The site on this target posed a mixed chemical problem: one loop offered hydrophobic side chains, another carried acidic ones, and a small binder had to present a surface compatible with both. The target was a YopX protein domain-containing protein from Sulfurimonas sp., and the binder was a 77-residue helical minibinder. All structures and binding outcomes here were computed, and none was measured.

Target sequence: MNKELLLNRIQTPDGTFICSRSINDLEEYTDKNGQHYGVEGGLAYQKVLYDKNDYVDASIYTTDDFNTIRENIVWETYGIDGDDELKYVKIKDLELDHIENILILPFLSKTIEEILLSEIKFRK

Starting binder: NEEDEENLTEEEYLERLLEMGKILKEKMKEKSENVSEKGKKFFEEAEKYIEKLEKGEIPDKEEARSELMKFAKVIIA

Predicted structure:
Amino acid sequence: MNKELLLNRIQTPDGTFICSRSINDLEEYTDKNGQHYGVEGGLAYQKVLYDKNDYVDASIYTTDDFNTIRENIVWETYGIDGDDELKYVKIKDLELDHIENILILPFLSKTIEEILLSEIKFRK
Amino acid sequence: NEEDEENLTEEEYLERLLEMGKILKEKMKEKSENVSEKGKKFFEEAEKYIEKLEKGEIPDKEEARSELMKFAKVIIA
Repeated sequence: MNKELLLNRIQTPDGTFICSRSINDLEEYTDKNGQHYGVEGGLAYQKVLYDKNDYVDASIYTTDDFNTIRENIVWETYGIDGDDELKYVKIKDLELDHIENILILPFLSKTIEEILLSEIKFRK
Repeated sequence: NEEDEENLTEEEYLERLLEMGKILKEKMKEKSENVSEKGKKFFEEAEKYIEKLEKGEIPDKEEARSELMKFAKVIIA
């Protein structure tokens, strides 16, 4: 099985998670002690800003335990009403009929397809 | 999904775009009586876009893929 990045994420010493979900997404955080953290690159690259500060790489890969994957990897949706606000639904929280509808999409990546099929199998 | 979209010929890519448009139109038809007025307006815009794609009026296929996926994240919800 090929190891692929599923979530570009770090954890700061105070337990805070920050992640980058797209190539142009830079998430920054400043803790109560004034220490700065940043992560960018989405799935395209992994860059940690202020990298001399303590942090832990908390990225998730296809080779991780499936309980970790289904708990943390999300499907992005706007909901049936077409809300402007992007919503994140964990793989474990997707309704079965929603998963089945996603699986018929022609441009679904093979990686996401395999995760969704594994979730169906996991629930049995 | 048996093929990576990055390995498609131009013709195969267009065929997938058209297939995706067809799937989205079918799903919108199934849901049309159970959506809000905001949802109906969204479905009308998506259908207009898909019709333009079917007529060959969308020259940028990467843009078309992106727009159809945005529609899917609402329609498939």

Initially, binder helices 2 and 4 lay against the target's P106/F107 loop and the neighboring N101 to L105 stretch, with further contacts around target E76 to I80. Each candidate was built on the working design, the best so far, and compared with it.

Relative to the starting binder, R65P seemed to favor complex formation in the prediction, and it became the working design. Proline in helix 4 touched target F107, as arginine had, while binder M69 moved from F107 to target L105. These contacts did not explain the gain.

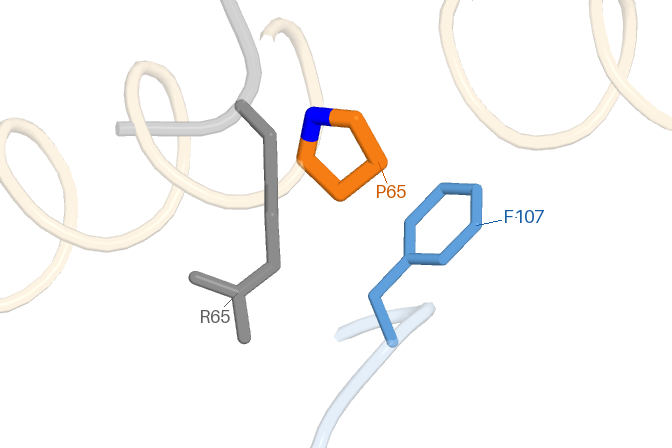
R65P beside target F107, with the old side chain gray, the new one orange and target residues blue. Throughout, dashed lines are the polar contacts of just the one model drawn; some don't hold up in repeat predictions, and the text doesn't count them.

The E19W candidate was predicted to lower affinity and was dropped. Glutamate and tryptophan at this helix 2 position both rested against target P106. The large ring found no new partner, though the contacts alone did not show why it did worse.

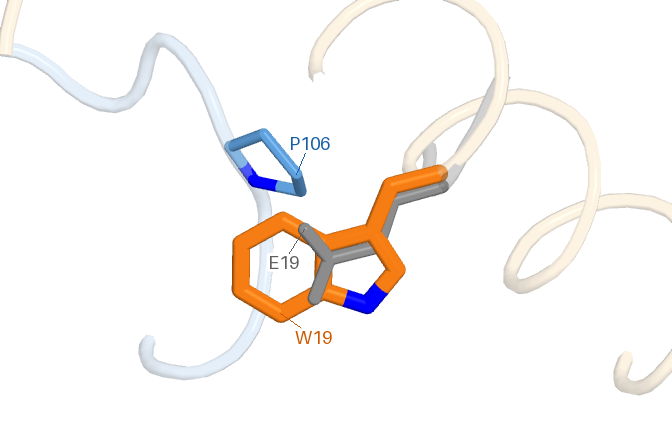
E19W beside target P106.

According to the structural model, D4E/G39R increased binding, and both edits were kept. Position 4 in helix 1 held no lasting contact either way. In helix 3, glycine had only grazed target I80, whereas arginine lay along I80 and D81 and hydrogen-bonded to the I80 backbone. Binder S36 gained a hydrogen bond to target D81 and binder K38 a salt bridge to target D83, although binder K73 lost backbone bonds to target T77 and Y78. A cation beside an acidic loop was the plausible cause, but G39R was never tested alone.

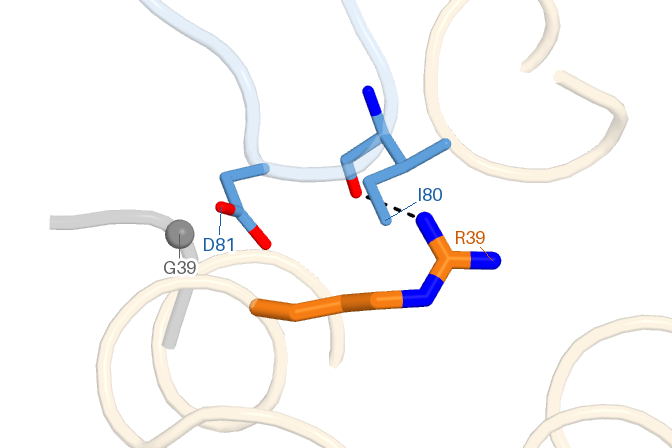
G39R with target I80 and D81.

With K38E/K73M, predicted binding suffered badly. Glutamate at 38 lost the lysine's contact with target D81 and its salt bridge to D83, probably through charge repulsion. Methionine at 73 still touched target W75 but gave up a hydrogen bond to the E76 backbone. The binder also settled differently, losing the bonds from its K27 and S36 to target N101 and D81.

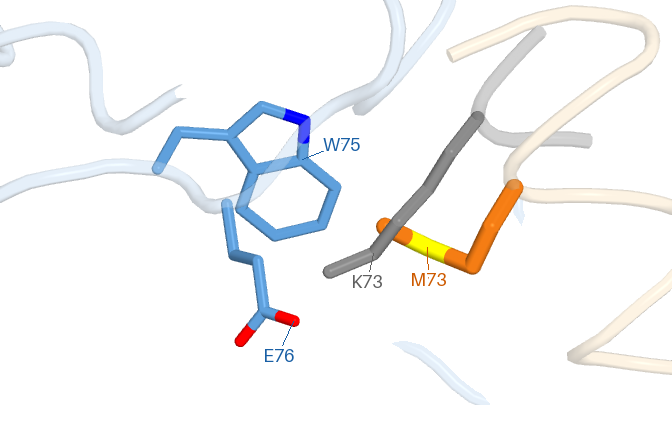
K73M with target W75 and E76.

The S36L/V74R candidate was classed as strongly affinity-reducing in the prediction. The binder's loop serine had hydrogen-bonded to target D81, and V74 in helix 4 had nestled against target I80, D81 and G82. Leucine cannot make that bond, and arginine may have been too long for the valine's space. No reliable arrangement of the complex emerged, so the new contacts were unknown.

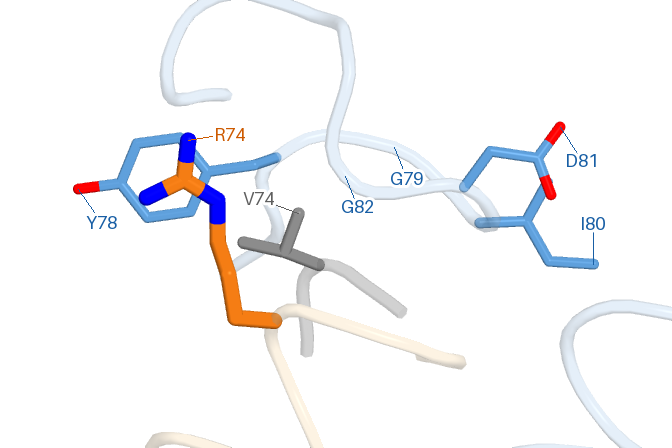
V74R with target residues Y78 to G82.

If the binder took on L17F/E19L, its engagement with the target was expected to be preserved, so the working design stood. In helix 2, phenylalanine at 17 only brushed target F107, which leucine had contacted properly, and leucine at 19 kept the contact with target P106. The added hydrophobic bulk brought no apparent net benefit.

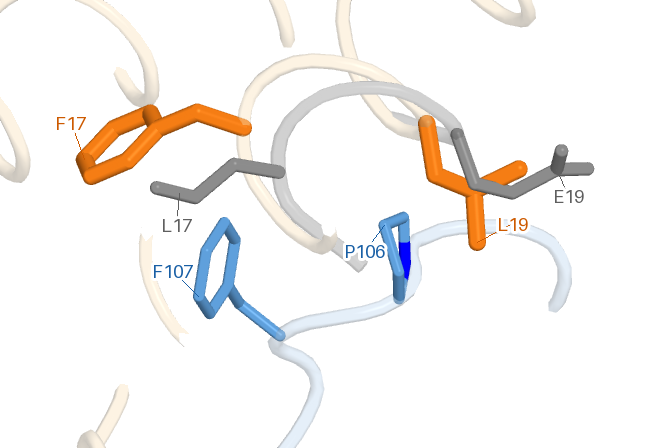
L17F/E19L with target P106 and F107.

Against the working design, I23F/K38L seemed to strongly disfavor the modelled complex. Isoleucine in helix 2 had spanned target I104 and P106, but phenylalanine reached only I104. Leucine at 38 lost hold of target D81 and D83, the binder repositioned, and hydrogen bonds from its K27, S36 and R39 disappeared. Both target loops were affected, so neither edit could be singled out.

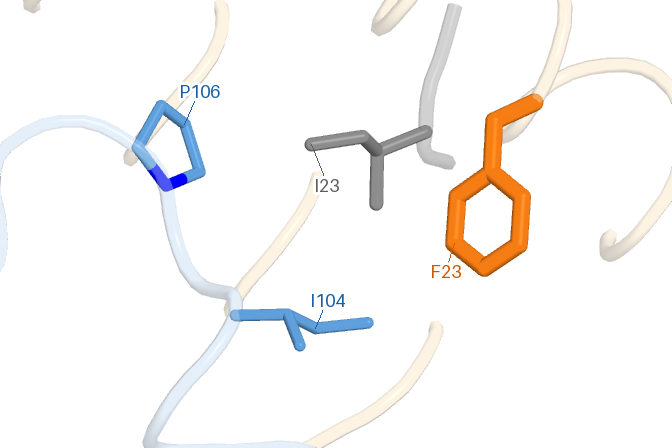
I23F with target I104 and P106.

The V74G/I76M candidate came out with lower predicted affinity. Glycine gave up the valine's contacts with target I80 and D81 and scarcely reached G82. Methionine at 76, also in helix 4, traded target I102 and L105 for I104 while staying on N101. The binder shifted, perhaps because it had lost the valine's support against the loop.

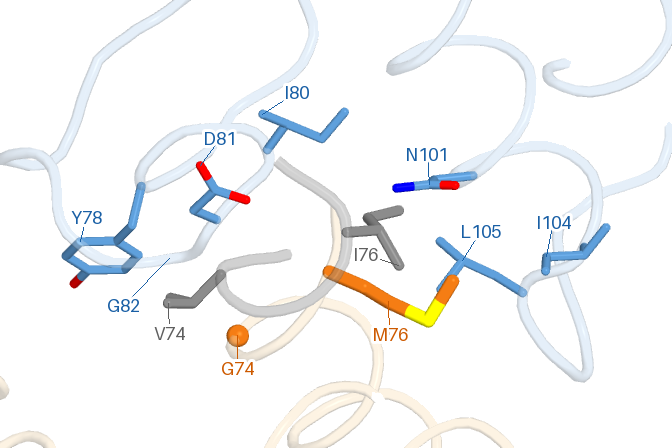
V74G/I76M with target I80 to G82, N101, I104 and L105.

In the structural model, K38E/I76E sharply decreased binding. No dependable complex was obtained, so any explanation rested on the old contacts. One glutamate replaced the lysine paired with target D83, and the other replaced an isoleucine seated against target N101, I102 and L105. Charge repulsion and the cost of burying a carboxylate were both plausible.

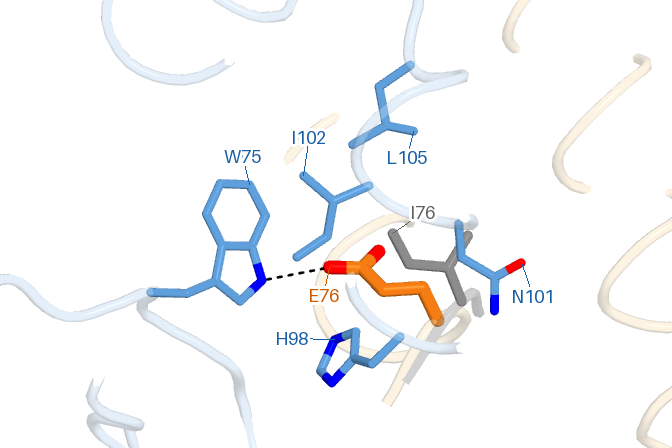
I76E with target W75, H98, N101, I102 and L105.

As for E5F/P65R, predicted binding improved, and this became the working design. Glutamate at 5 had by then no persistent contact, whereas phenylalanine brought helix 1 against target F107. Binder E4 now met target S109 and hydrogen-bonded to the K110 backbone, and binder R16 bonded to the target P106 backbone. The restored arginine at 65 touched F107 as proline had. Since proline had earlier beaten arginine, the new aromatic contact was the likelier source of the gain, although it was not isolated.

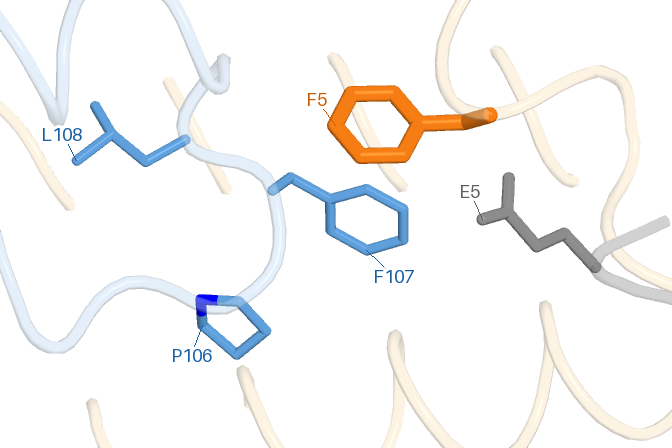
E5F with target P106, F107 and L108, the old binder laid onto the new pose.

The prediction classed I58E as affinity-neutral, and it was not kept. Neither residue at this binder loop position held on to the target, which presumably made the added charge irrelevant to the interface.

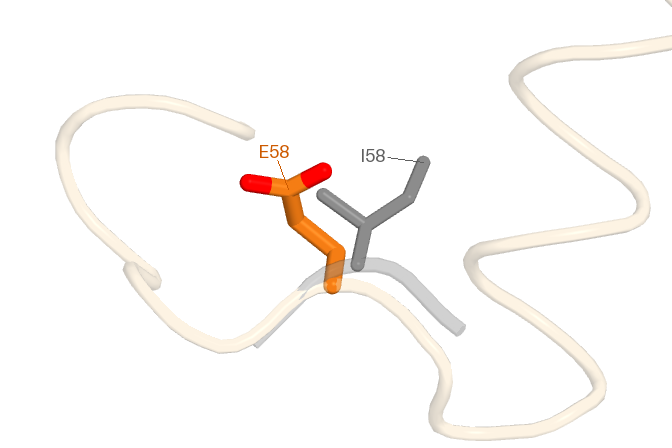
I58E, with no target residue close enough to be drawn.

With K61P, the binder's engagement was likewise expected to be preserved. This helix 4 position made no sustained target contact as lysine or proline, and the working design was unchanged.

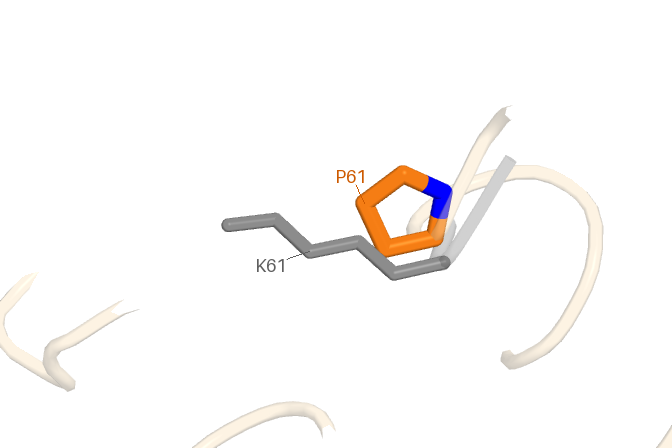
K61P, with no target residue close enough to be drawn.

Relative to the working design, K61P/I76L seemed to leave predicted complex formation unaffected. Position 61 again stayed clear of the target. Leucine at 76 retained the backbone hydrogen bond to target N101 and the contacts with N101 and L105, but lost I102. With K61P neutral alone, leucine looked like an acceptable substitute, though it was not adopted.

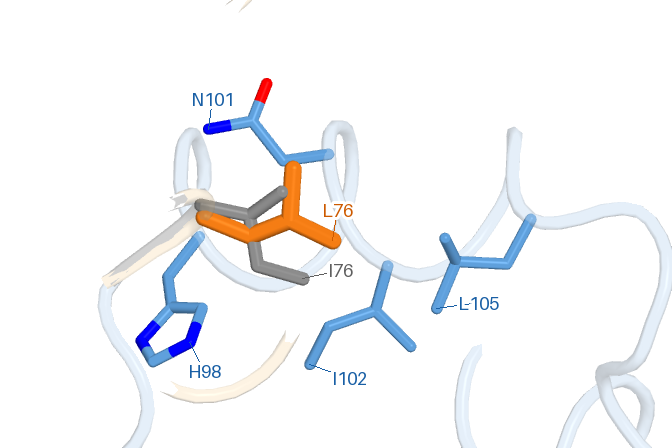
I76L with target H98, N101, I102 and L105.

The R39E/K73V candidate was predicted to lower affinity severely. Glutamate at 39 still touched target I80 but lost the bond to its backbone and the contact with D81. Valine at 73 met target T77 instead of W75 and Y78. The links from binder S36 and K38 to target D81 and D83 also vanished, consistent with an acidic loop rejecting another acid, though K73V may have contributed.

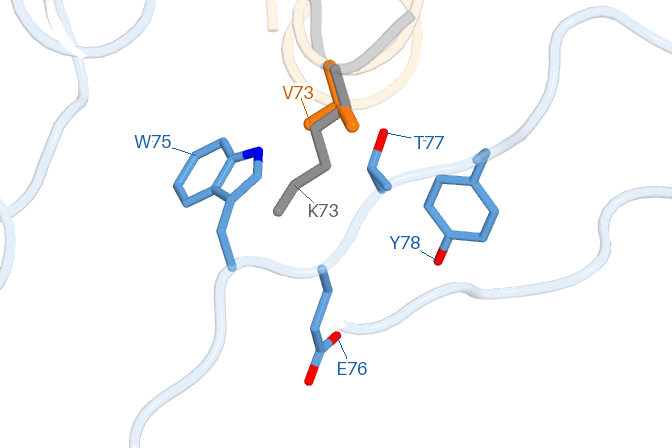
K73V with target W75, E76, T77 and Y78.

According to the model, I76F left binding about the same, and isoleucine stayed. The ring covered the same target residues, N101, I102 and L105, without the backbone hydrogen bond. Binder K73 gained a salt bridge to target E76, while binder V74 slipped off target I80 and D81. The patch apparently accepted a larger hydrophobe without rewarding it.

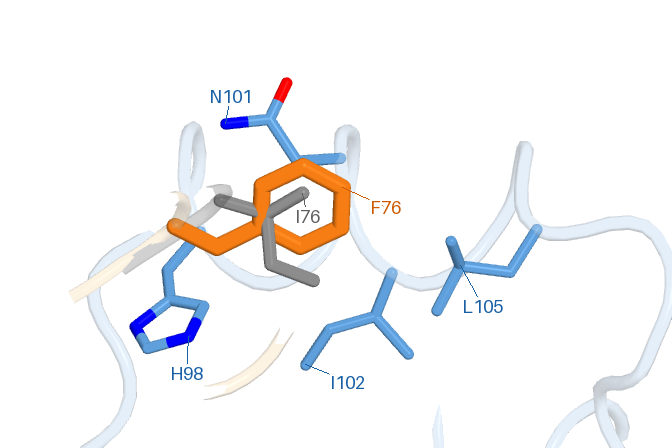
I76F with target H98, N101, I102 and L105.

For M20S/A77V, predicted binding was essentially unaffected, and neither edit was kept. Serine in helix 2 retained target P106 but lost the methionine's contact with F107. Valine at the binder's C-terminus leaned on target I80, which alanine had only skimmed. The effects may have been small, or may have cancelled.

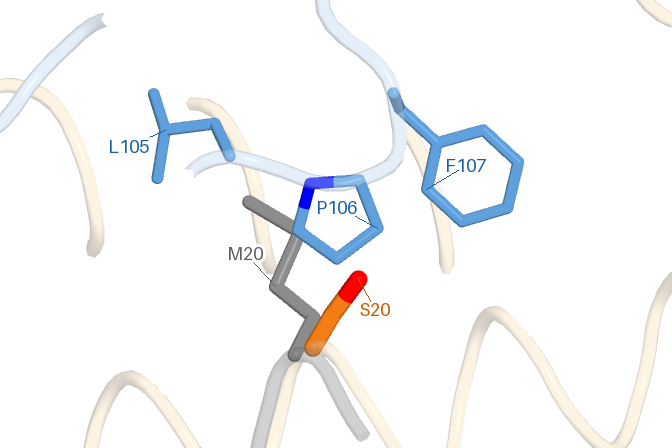
M20S with target L105, P106 and F107.

The E19F/A77G candidate was classed as affinity-reducing in the prediction. Phenylalanine at 19 touched only target P106, like the glutamate before it. The terminal glycine made backbone hydrogen bonds to target W75, T77 and H98, but binder S36 and K38 lost their links to target D81 and D83. That loss may have outweighed the new bonds, and the result also echoed E19W.

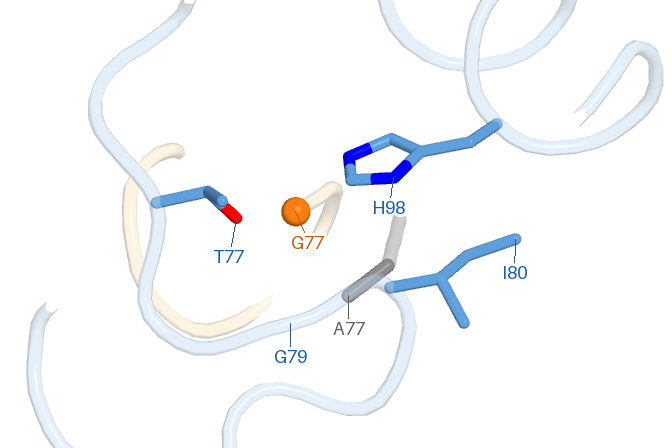
A77G with target T77, G79, I80 and H98.

If the binder took on K38Y, its engagement was expected to be impaired. Tyrosine lay against target G82, giving up the lysine's D81 contact and D83 salt bridge. Hydrogen bonds from binder S36 and R39 to the same loop went too. As the only lone edit at 38, this was the clearest sign that lysine helped hold that network together, and it fit the losses in every other candidate that replaced it.

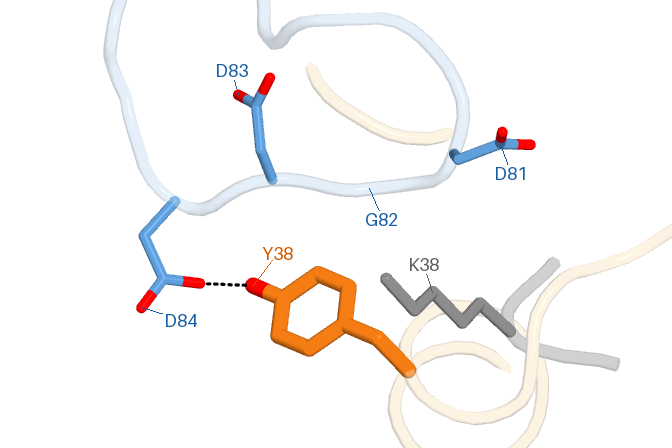
K38Y with target D81, G82, D83 and D84.

The best design overall was the one reached with E5F/P65R. It differed from the start by D4E/E5F/G39R, position 65 having returned to arginine. It was predicted to bind far better than the starting binder, with a confidently modelled interface.

Final binder: NEEEFENLTEEEYLERLLEMGKILKEKMKEKSENVSEKRKKFFEEAEKYIEKLEKGEIPDKEEARSELMKFAKVIIA

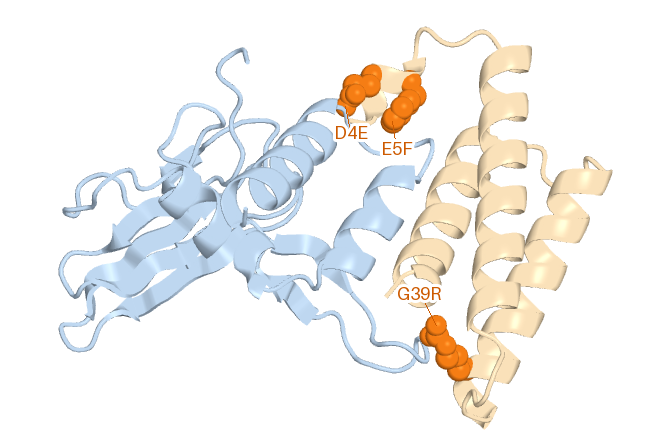
The final complex, with the target pale blue, the binder pale orange and side chains that differ from the start as orange spheres.

The predictions favored a binder that held both target loops. Target P106 and F107 wanted a largely nonpolar surround, supplied by binder F5, Y13, L17, M20, I23 and M69, with R16 and R65 alongside and with E4 and R16 bonding to the target backbone. The acidic loop from target I80 to D83 suited lysine at 38, arginine at 39, a small hydrogen-bonding residue at 36 and a compact hydrophobe at 74. Binder K27 bonded to target N101, K73 lay against target W75 and Y78, and position 76 suited isoleucine, leucine or phenylalanine against the N101 to L105 patch.

The predictions argued most clearly against replacing K38 or putting tryptophan at 19. On evidence from paired edits only, they also disfavored acids at 39 or 76, phenylalanine at 19 or 23, and losing S36, K73 or V74. The edits tried at 58 and 61, away from the interface, offered no predicted gain.